The target is imidazole glycerol phosphate synthase subunit HisH from Staphylococcus saprophyticus subsp. saprophyticus.

Target sequence: MIAIIDYGLGNVKNVQRAVQYLGYDAILTDKYNEIANADVVILPGVGHFKDAMQAINERGLANIITSITDKPVIGICLGMQLFYRWSAEGDVEGLNIFPGNIIPIQSPYPVPHLGWNNLISKHPLLLHDVYFVHAYQAEMSQHVVAYTEYGTKIPAIVQYQNYIGIQFHPEKSGDDGLAILNQALKGGFQDDQTMASN

Starting binder sequence: MKKVTEEDYDRLKRLAYLIKENYDNYDEDGGMAGFNETSVEAHKLANELGLEDIVEIIYEIAQYDGYNDEPVYDFIAELREEIEELPKQ

In silico complex, binder last:
């Protein structure tokens, strides 16, 4: 059972359909018991960082999301950014799971970053084109599993403990994006240093 | 703001039409892919032409996922209006 957190900002239906297509049961929820009993939690999102944090806090979801240690928690697009300490988009604190900040995209190329771009990673599964639509980026860090080049390095997949952030939309990135999403659902890409890696 | 050629104006008008048509058919065979592809093409053209306001409107549109769609149609209408008001040649 996969719990997709619905905190009222939309873009949950494509994620639910993608997960169901992969063969998993998926529910949209903001209820503690359903989140606690799920095997995997997905935090999706689109729109403004500040509005998302307000909606999460009003629902008492911040403590629920940040207390999960025993299963994968996957943030998609805005959901990945919410894992960070702070965002320049509204000058507000995030969930503070990932160290570092969300900043405006640092590129001489046109912003927003909208379109297909390839991932750069040590993991062979991740060497594909994926669909980006965002104007803010995470800072690079040692936890970055994959990045893309867009006149600067942009973190695309970040993993810290059981938390996995995906900046692009795997649910909109075709079969390759679905394969990436499925690996995240299984616990990630370097899910620990002791697993076989490619 | 740069004046646009009639060819670029016609291309932008066509892309705005296709964005709406693909969004109307988002759940149909190829609708989501078509919406995403036409949004990318429109974004690229608007940037090449230096049309910053249109670029921002396309970004707002491109974030929608086919459900609870009233705001997207307002942005699509705004996109069409901004294109109609472009200074030609």
């Amino acid at each position: 059972m996969i719990a997709i957190i619905d905190y009222g900002l939309g873009n949950v239906k494509n994620v639910q359909r993608a997960v169901q297509y992969l063969g998993y049961d998926a529910i949209l929820t903001d209820k503690y018991n359903e989140i606690a009993n799920a095997d995997v939690v997905i935090l999706p999102g689109v729109g403004h960082f500040k509005d998302a944090m307000q909606a999460i806090n009003e629902r008492g979801l911040a403590n629920i999301i940040t207390s999960i240690t025993d299963k994968p928690v996957i943030g998609i697009c805005l959901g990945m950014q919410l894992f960070y300490r702070w965002s320049a988009e509204g000058d507000v604190e995030g969930l503070n799971i990932f160290p570092g900040n969300i900043i405006p995209i640092q590129s001489p190329y046109p912003v927003p970053h909208l379109g297909w771009n390839n991932l750069i990673s040590k993991h062979p599964l991740l060497l594909h084109d994926v669909y980006f639509v965002h104007a803010y980026q995470a800072e690079m860090s040692q936890h970055v599993v994959a990045y893309t080049e867009y006149g600067t390095k942009i973190p695309a997949i970040v993993q810290y403990q059981n938390y996995i952030g995906i900046q692009f939309h795997p649910e909109k990135s075709g079969d390759d994006g679905l394969a990436i999403l499925n690996q995240a659902l299984k616990g990630g890409f370097q899910d620990d240093q002791t697993m076989a890696s490619n | 703001m740069k004046k646009v050629t009639e060819e670029d104006y016609d291309r932008l008008k066509r892309l705005a039409y296709l964005i709406k048509e693909n969004y109307d058919n988002y759940d149909e065979d190829g609708g989501m892919a078509g919406f995403n592809e036409t949004s990318v093409e429109a974004h690229k053209l608007a940037n090449e032409l230096g049309l910053e306001d249109i670029v921002e409107i396309i970004y707002e549109i491109a974030q929608y996922d086919g459900y609870n769609d009233e705001p997207v149609y307002d942005f699509i209408a705004e996109l069409r209006e901004e294109i109609e008001e472009l200074p030609k040649q």

Every structure and outcome here is a computed prediction, not a laboratory measurement.

Round 1. How do the binder substitutions Y64A and Y67Q compare with the starting baseline?

Result: Computed binding goes down sharply. Binder Tyr67 originally lies against target Lys13 and Arg17, hydrogen-bonding to the latter, while binder Tyr64 grazes target Lys172. The variant cannot be placed reliably, so its contacts are unknown.

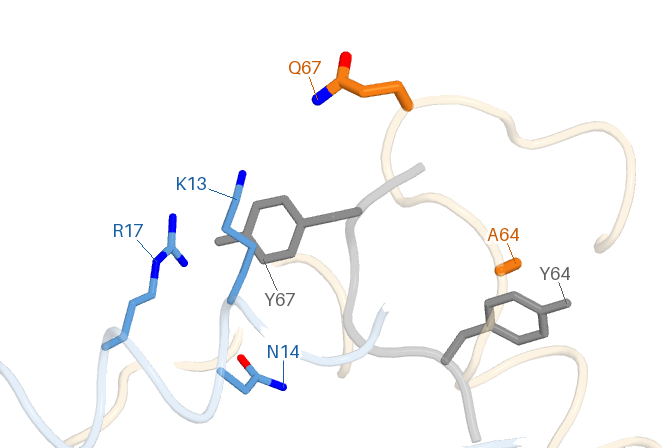
Y67Q and Y64A are overlaid on the earlier pose, with old side chains gray, new ones orange and target Lys13, Asn14 and Arg17 blue. Throughout, dashed lines are the polar contacts of just the one model drawn; the description keeps to bonds found in a majority of the models.

Round 2. What do the loop substitutions K2Y and Y26F do?

Result: The variant is inferior by the score. Binder position 2 makes no lasting target contact either way. Phe26 lacks the hydroxyl of Tyr26 and loses its hydrogen bond to target Asn14, the likelier cause.

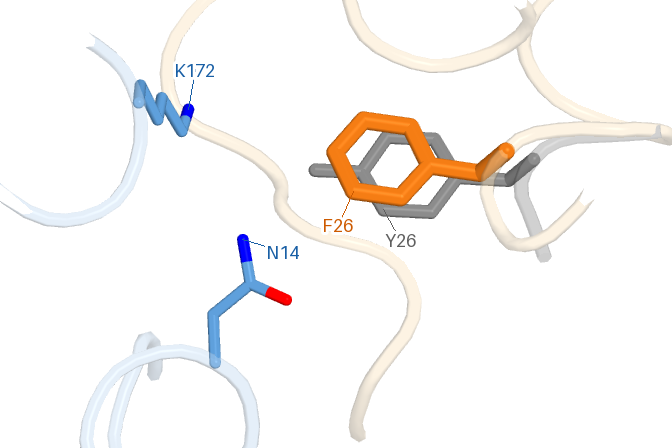
Y26F appears with target Asn14 and Lys172.

Round 3. What follows from Y59E and D65E?

Result: Computed binding goes far down, and no reliable pose emerges. In the baseline, binder Tyr59 in helix 3 contacts target Pro112, Val133, His134 and Ala135, hydrogen-bonding to the Ala135 backbone, while binder Asp65 meets target Asn11. Glutamate plausibly suits the largely nonpolar Tyr59 site poorly, though neither substitution is isolated.

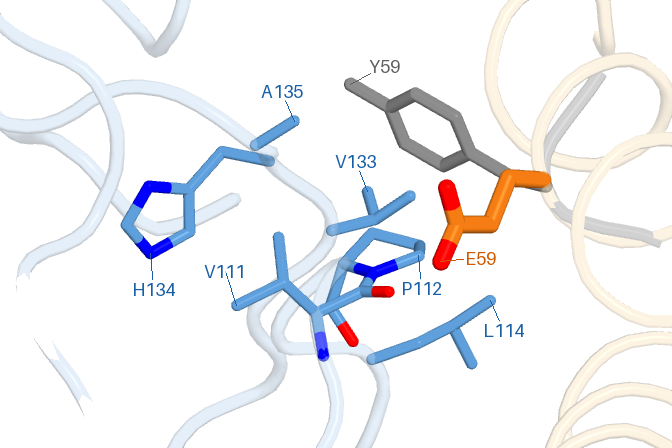
Y59E is overlaid on the earlier pose near target Pro112, Val133, His134 and Ala135.

Round 4. How does Y26F fare alongside M32F in helix 2?

Result: By the score, it is far inferior. Binder position 26 again loses its hydrogen bond to target Asn14. Binder Phe32 settles against target Lys172 and binder Asp65 bonds to target Asn14, but these gains apparently cannot compensate.

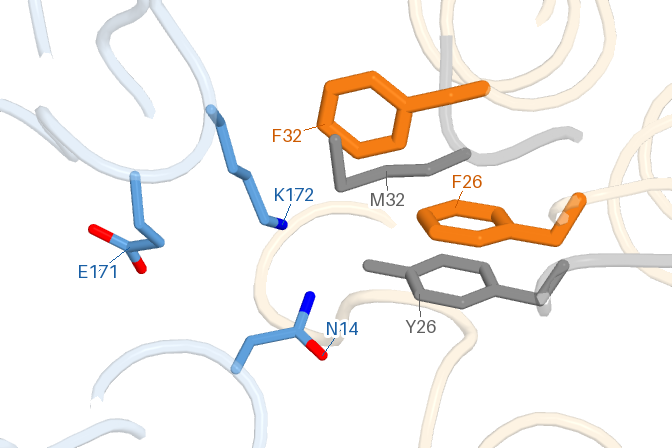
M32F and Y26F are shown with target Asn14, Glu171 and Lys172.

Round 5. What about M32L with Y67F?

Result: Computed binding goes down. Binder Phe67 still rests on target Lys13 and Arg17 but, lacking a hydroxyl, loses the Arg17 hydrogen bond. Binder Leu32 gives up methionine's faint contacts. Either loss could matter.

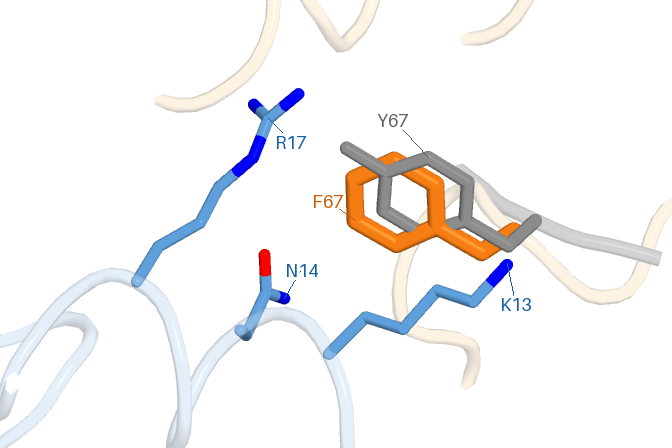
Y67F appears beside target Lys13, Asn14 and Arg17.

Round 6. What happens with the longer side chains of D27E and N47M?

Result: This pair is far inferior by the score. Binder loop position 27 keeps its salt bridge to target Arg17, and position 47 in helix 2 still meets target Pro110. The contacts do not explain the drop.

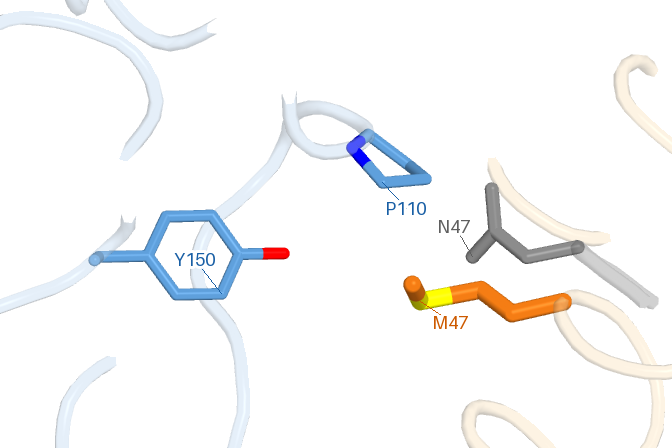
N47M is drawn with target Pro110 and Tyr150.

Round 7. How do H43Y and I54V perform?

Result: Computed binding goes up, and both enter the baseline. In binder helix 2, Tyr43 keeps histidine's contacts with target Pro112 and Leu114, including the Pro112 backbone hydrogen bond, and adds a bond to the Pro110 backbone. Its longer reach may help, since binder position 54 stays out of steady contact, but the two are not tested separately.

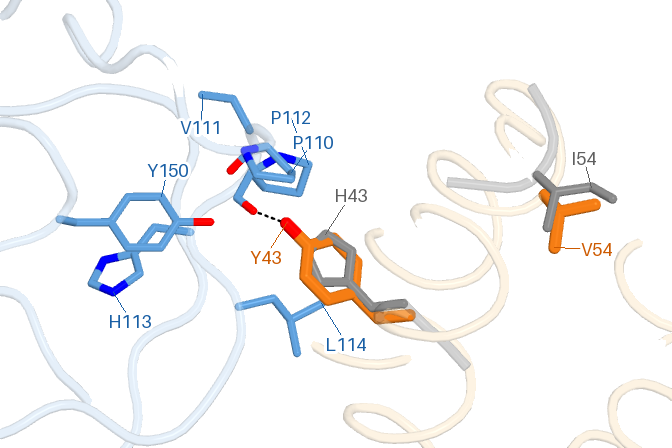
H43Y and I54V are shown with target Pro110, Pro112 and Leu114.

Round 8. What comes of Y59V and Y67Q?

Result: The design is inferior by the score. Binder Val59 reaches only target Pro112, probably being too short to span tyrosine's site. Binder Gln67 merely brushes the target, where Tyr67 rests on target Gly10 and Lys13.

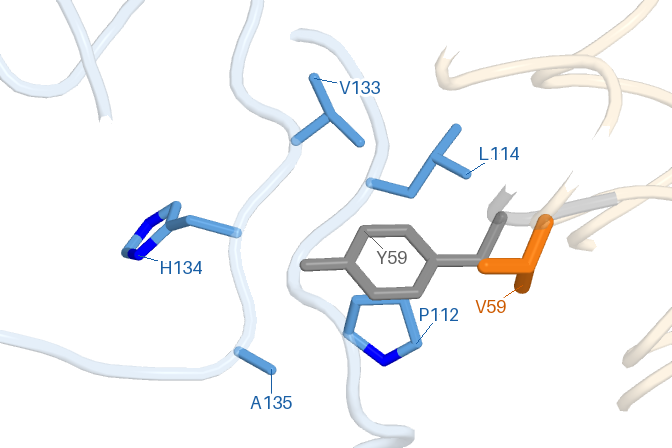
Y59V appears with target Pro112, Val133, His134 and Ala135.

Round 9. What do the neighboring substitutions Y26H and D27Q do?

Result: Computed binding goes down steeply. Binder His26 loses the hydrogen bond to target Asn14, and neutral Gln27 cannot form the salt bridge to target Arg17. The loop seems to lose both polar anchors.

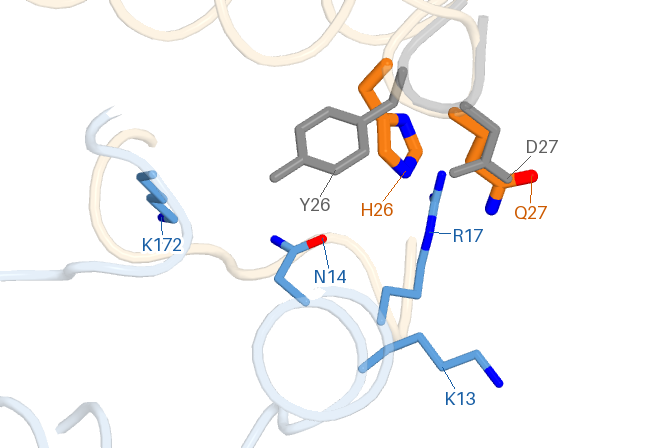
Y26H and D27Q are drawn near target Asn14 and Arg17.

Round 10. How does N36W combine with Y59T?

Result: The combination is far inferior by the score. Binder Trp36 keeps the contact with target Tyr131 and adds Lys172, but binder Thr59 retains only target Pro112. Losing the tyrosine ring may outweigh the gains.

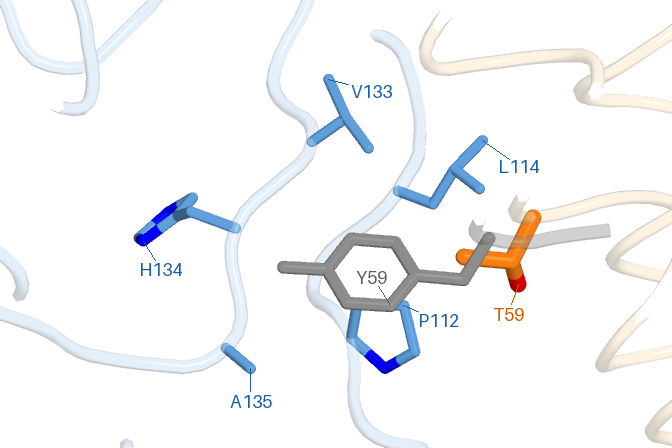
Y59T is shown with target Pro112, Val133, His134 and Ala135.

Round 11. What is the effect of N36I and V55T?

Result: The variant is superior by the score and becomes the baseline. In binder helix 2, Asn36 meets only target Tyr131, whereas isoleucine also reaches target Trp116 and Lys172. A nonpolar side chain plausibly suits those rings and lysine's hydrocarbon stem. V55T, which removes a faint contact with target Pro112, may also contribute.

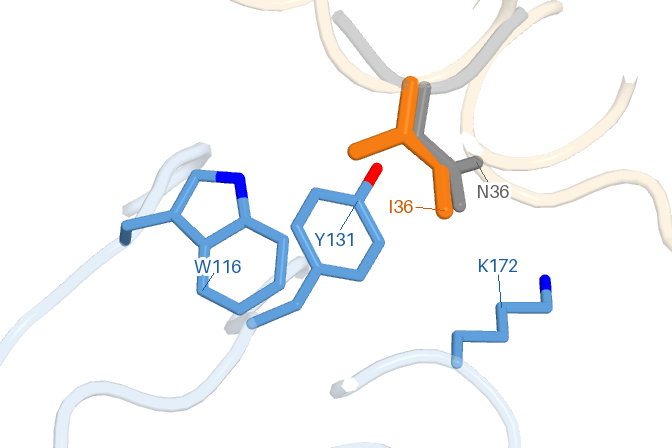
N36I appears with target Trp116, Tyr131 and Lys172.

Round 12. Where do Y26T and Y59I leave the design?

Result: Computed binding goes down by a large margin. Binder Thr26 loses target Asn14, binder Ile59 holds only target Pro112, and the salt bridge to target Arg17 disappears. Hydrophobicity alone seems insufficient at position 59.

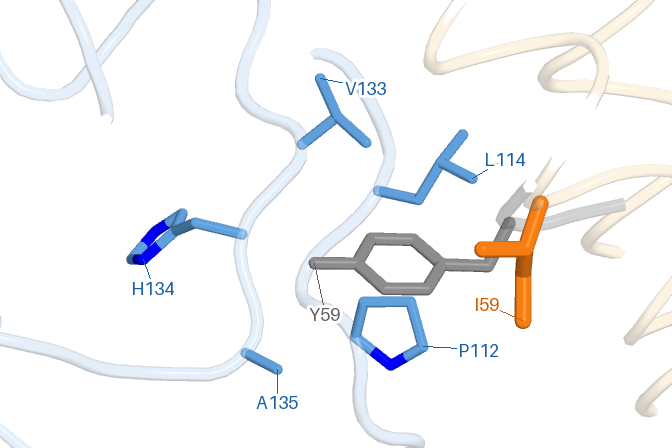
Y59I is drawn with target Pro112, Leu114, Val133 and His134.

Round 13. What about D27S with Y59L?

Result: The score rates it far inferior. Short, uncharged binder Ser27 forfeits the salt bridge to target Arg17. Binder Leu59 keeps target Pro112 but loses Leu114, Val133, His134 and the Ala135 bond. Both losses probably count.

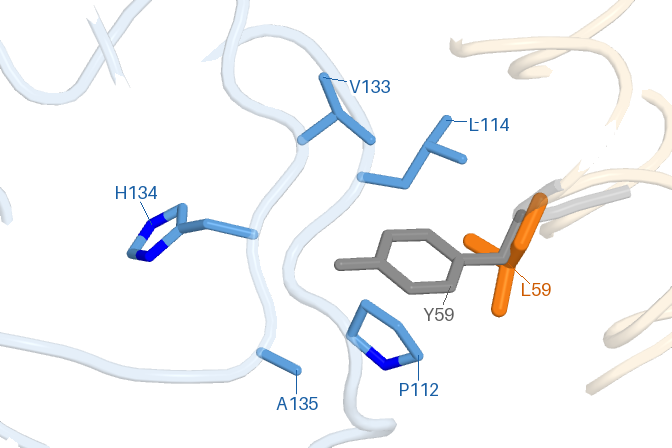
Y59L appears with target Pro112, Leu114, Val133 and His134.

Round 14. How do the loop substitutions D65H and Y67D fare?

Result: Computed binding is about level, so the baseline stays. Binder His65 trades target Asn11 for Lys172. Binder Asp67 hydrogen-bonds to the backbone of target Asn11, Val12 and Lys13, where tyrosine simply leans on Lys13. Binder Tyr26 loses its bond to target Asn14, so gains and losses may cancel.

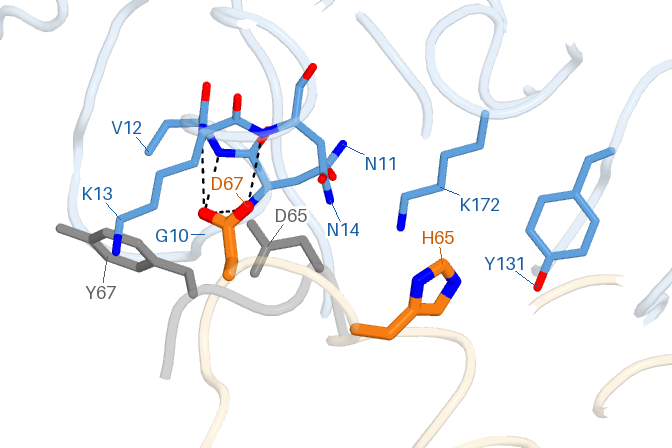
D65H and Y67D are shown with target Asn11, Val12, Lys13 and Lys172.

Round 15. What follows from Y26H and Q63N?

Result: This variant is inferior by the score. In binder helix 3, Asn63 firms up a faint contact with target Val133. However, binder His26 again loses target Asn14, and binder Asp65 lets go of target Asn11 and Asn14, which may cost more.

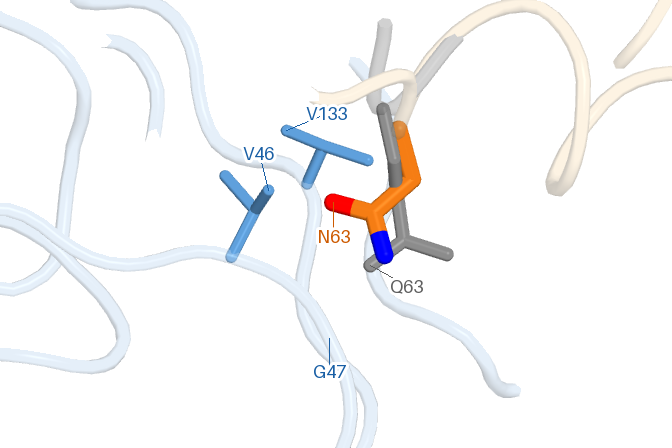
Q63N is drawn with target Val46, Gly47 and Val133.

Round 16. What do V40I and Y59H do?

Result: Computed binding goes down. Binder Ile40 keeps target Gly115 and Tyr131 while exchanging Trp116 for Leu114. Binder His59 contacts only target Pro112, suggesting that a smaller ring cannot stand in for tyrosine.

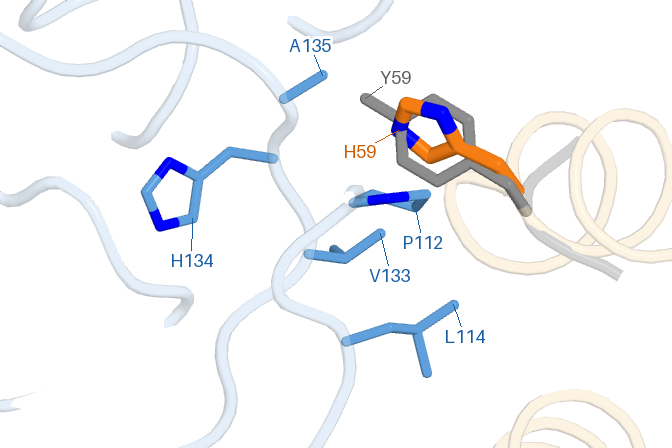
Y59H appears with target Pro112, Leu114, Val133 and His134.

Round 17. How do D65G and P71K compare with the baseline?

Result: Computed binding goes up, and both are kept. Binder Gly65 exchanges aspartate's bonds to target Asn11 and Asn14 for a backbone hydrogen bond to target Lys172. Binder Gln63 now bonds to the target Gly47 backbone, and binder Tyr64 meets target Val46 and Gly47. Glycine's flexibility may let the loop resettle, though P71K in helix 4 could contribute without steady target contact.

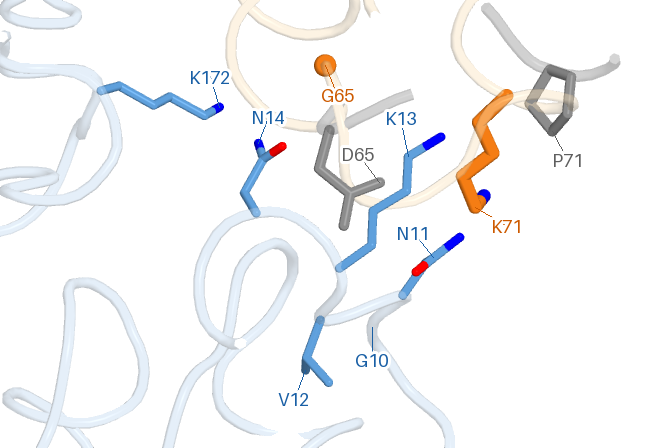
D65G and P71K are shown with target Asn11, Asn14 and Lys172.

The best design carries H43Y, I54V, N36I, V55T, D65G and P71K. It is far superior to the start by the score, and its interface is confidently predicted.

Final sequence: MKKVTEEDYDRLKRLAYLIKENYDNYDEDGGMAGFIETSVEAYKLANELGLEDVTEIIYEIAQYGGYNDEKVYDFIAELREEIEELPKQ

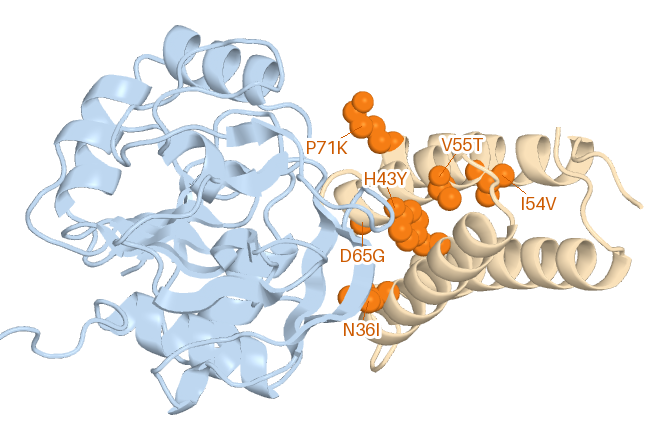
The final complex shows the target pale blue, the binder pale orange and the substituted side chains as orange spheres.

The predictions favor binder tyrosines at 43 and 59 against target Pro112 and Leu114, with Tyr59 extending to target Val133 and His134. Its bond to target Ala135 is absent from the final model, so ring coverage may matter more. Nonpolar binder Ile36 and Val40 suit the patch around target Tyr131. On the polar side, the models favor a hydroxyl-bearing Tyr26 for target Asn14 and an acidic Asp27 for target Arg17. The binder loop around 65 and 67 accepts more than one arrangement, with Gly65 and Tyr67 in the best.

The predictions argue against smaller or charged residues at binder position 59, replacing Tyr26, and removing the charge at 27. Because substitutions always come in pairs, these preferences remain inferences, strongest where the pattern repeats.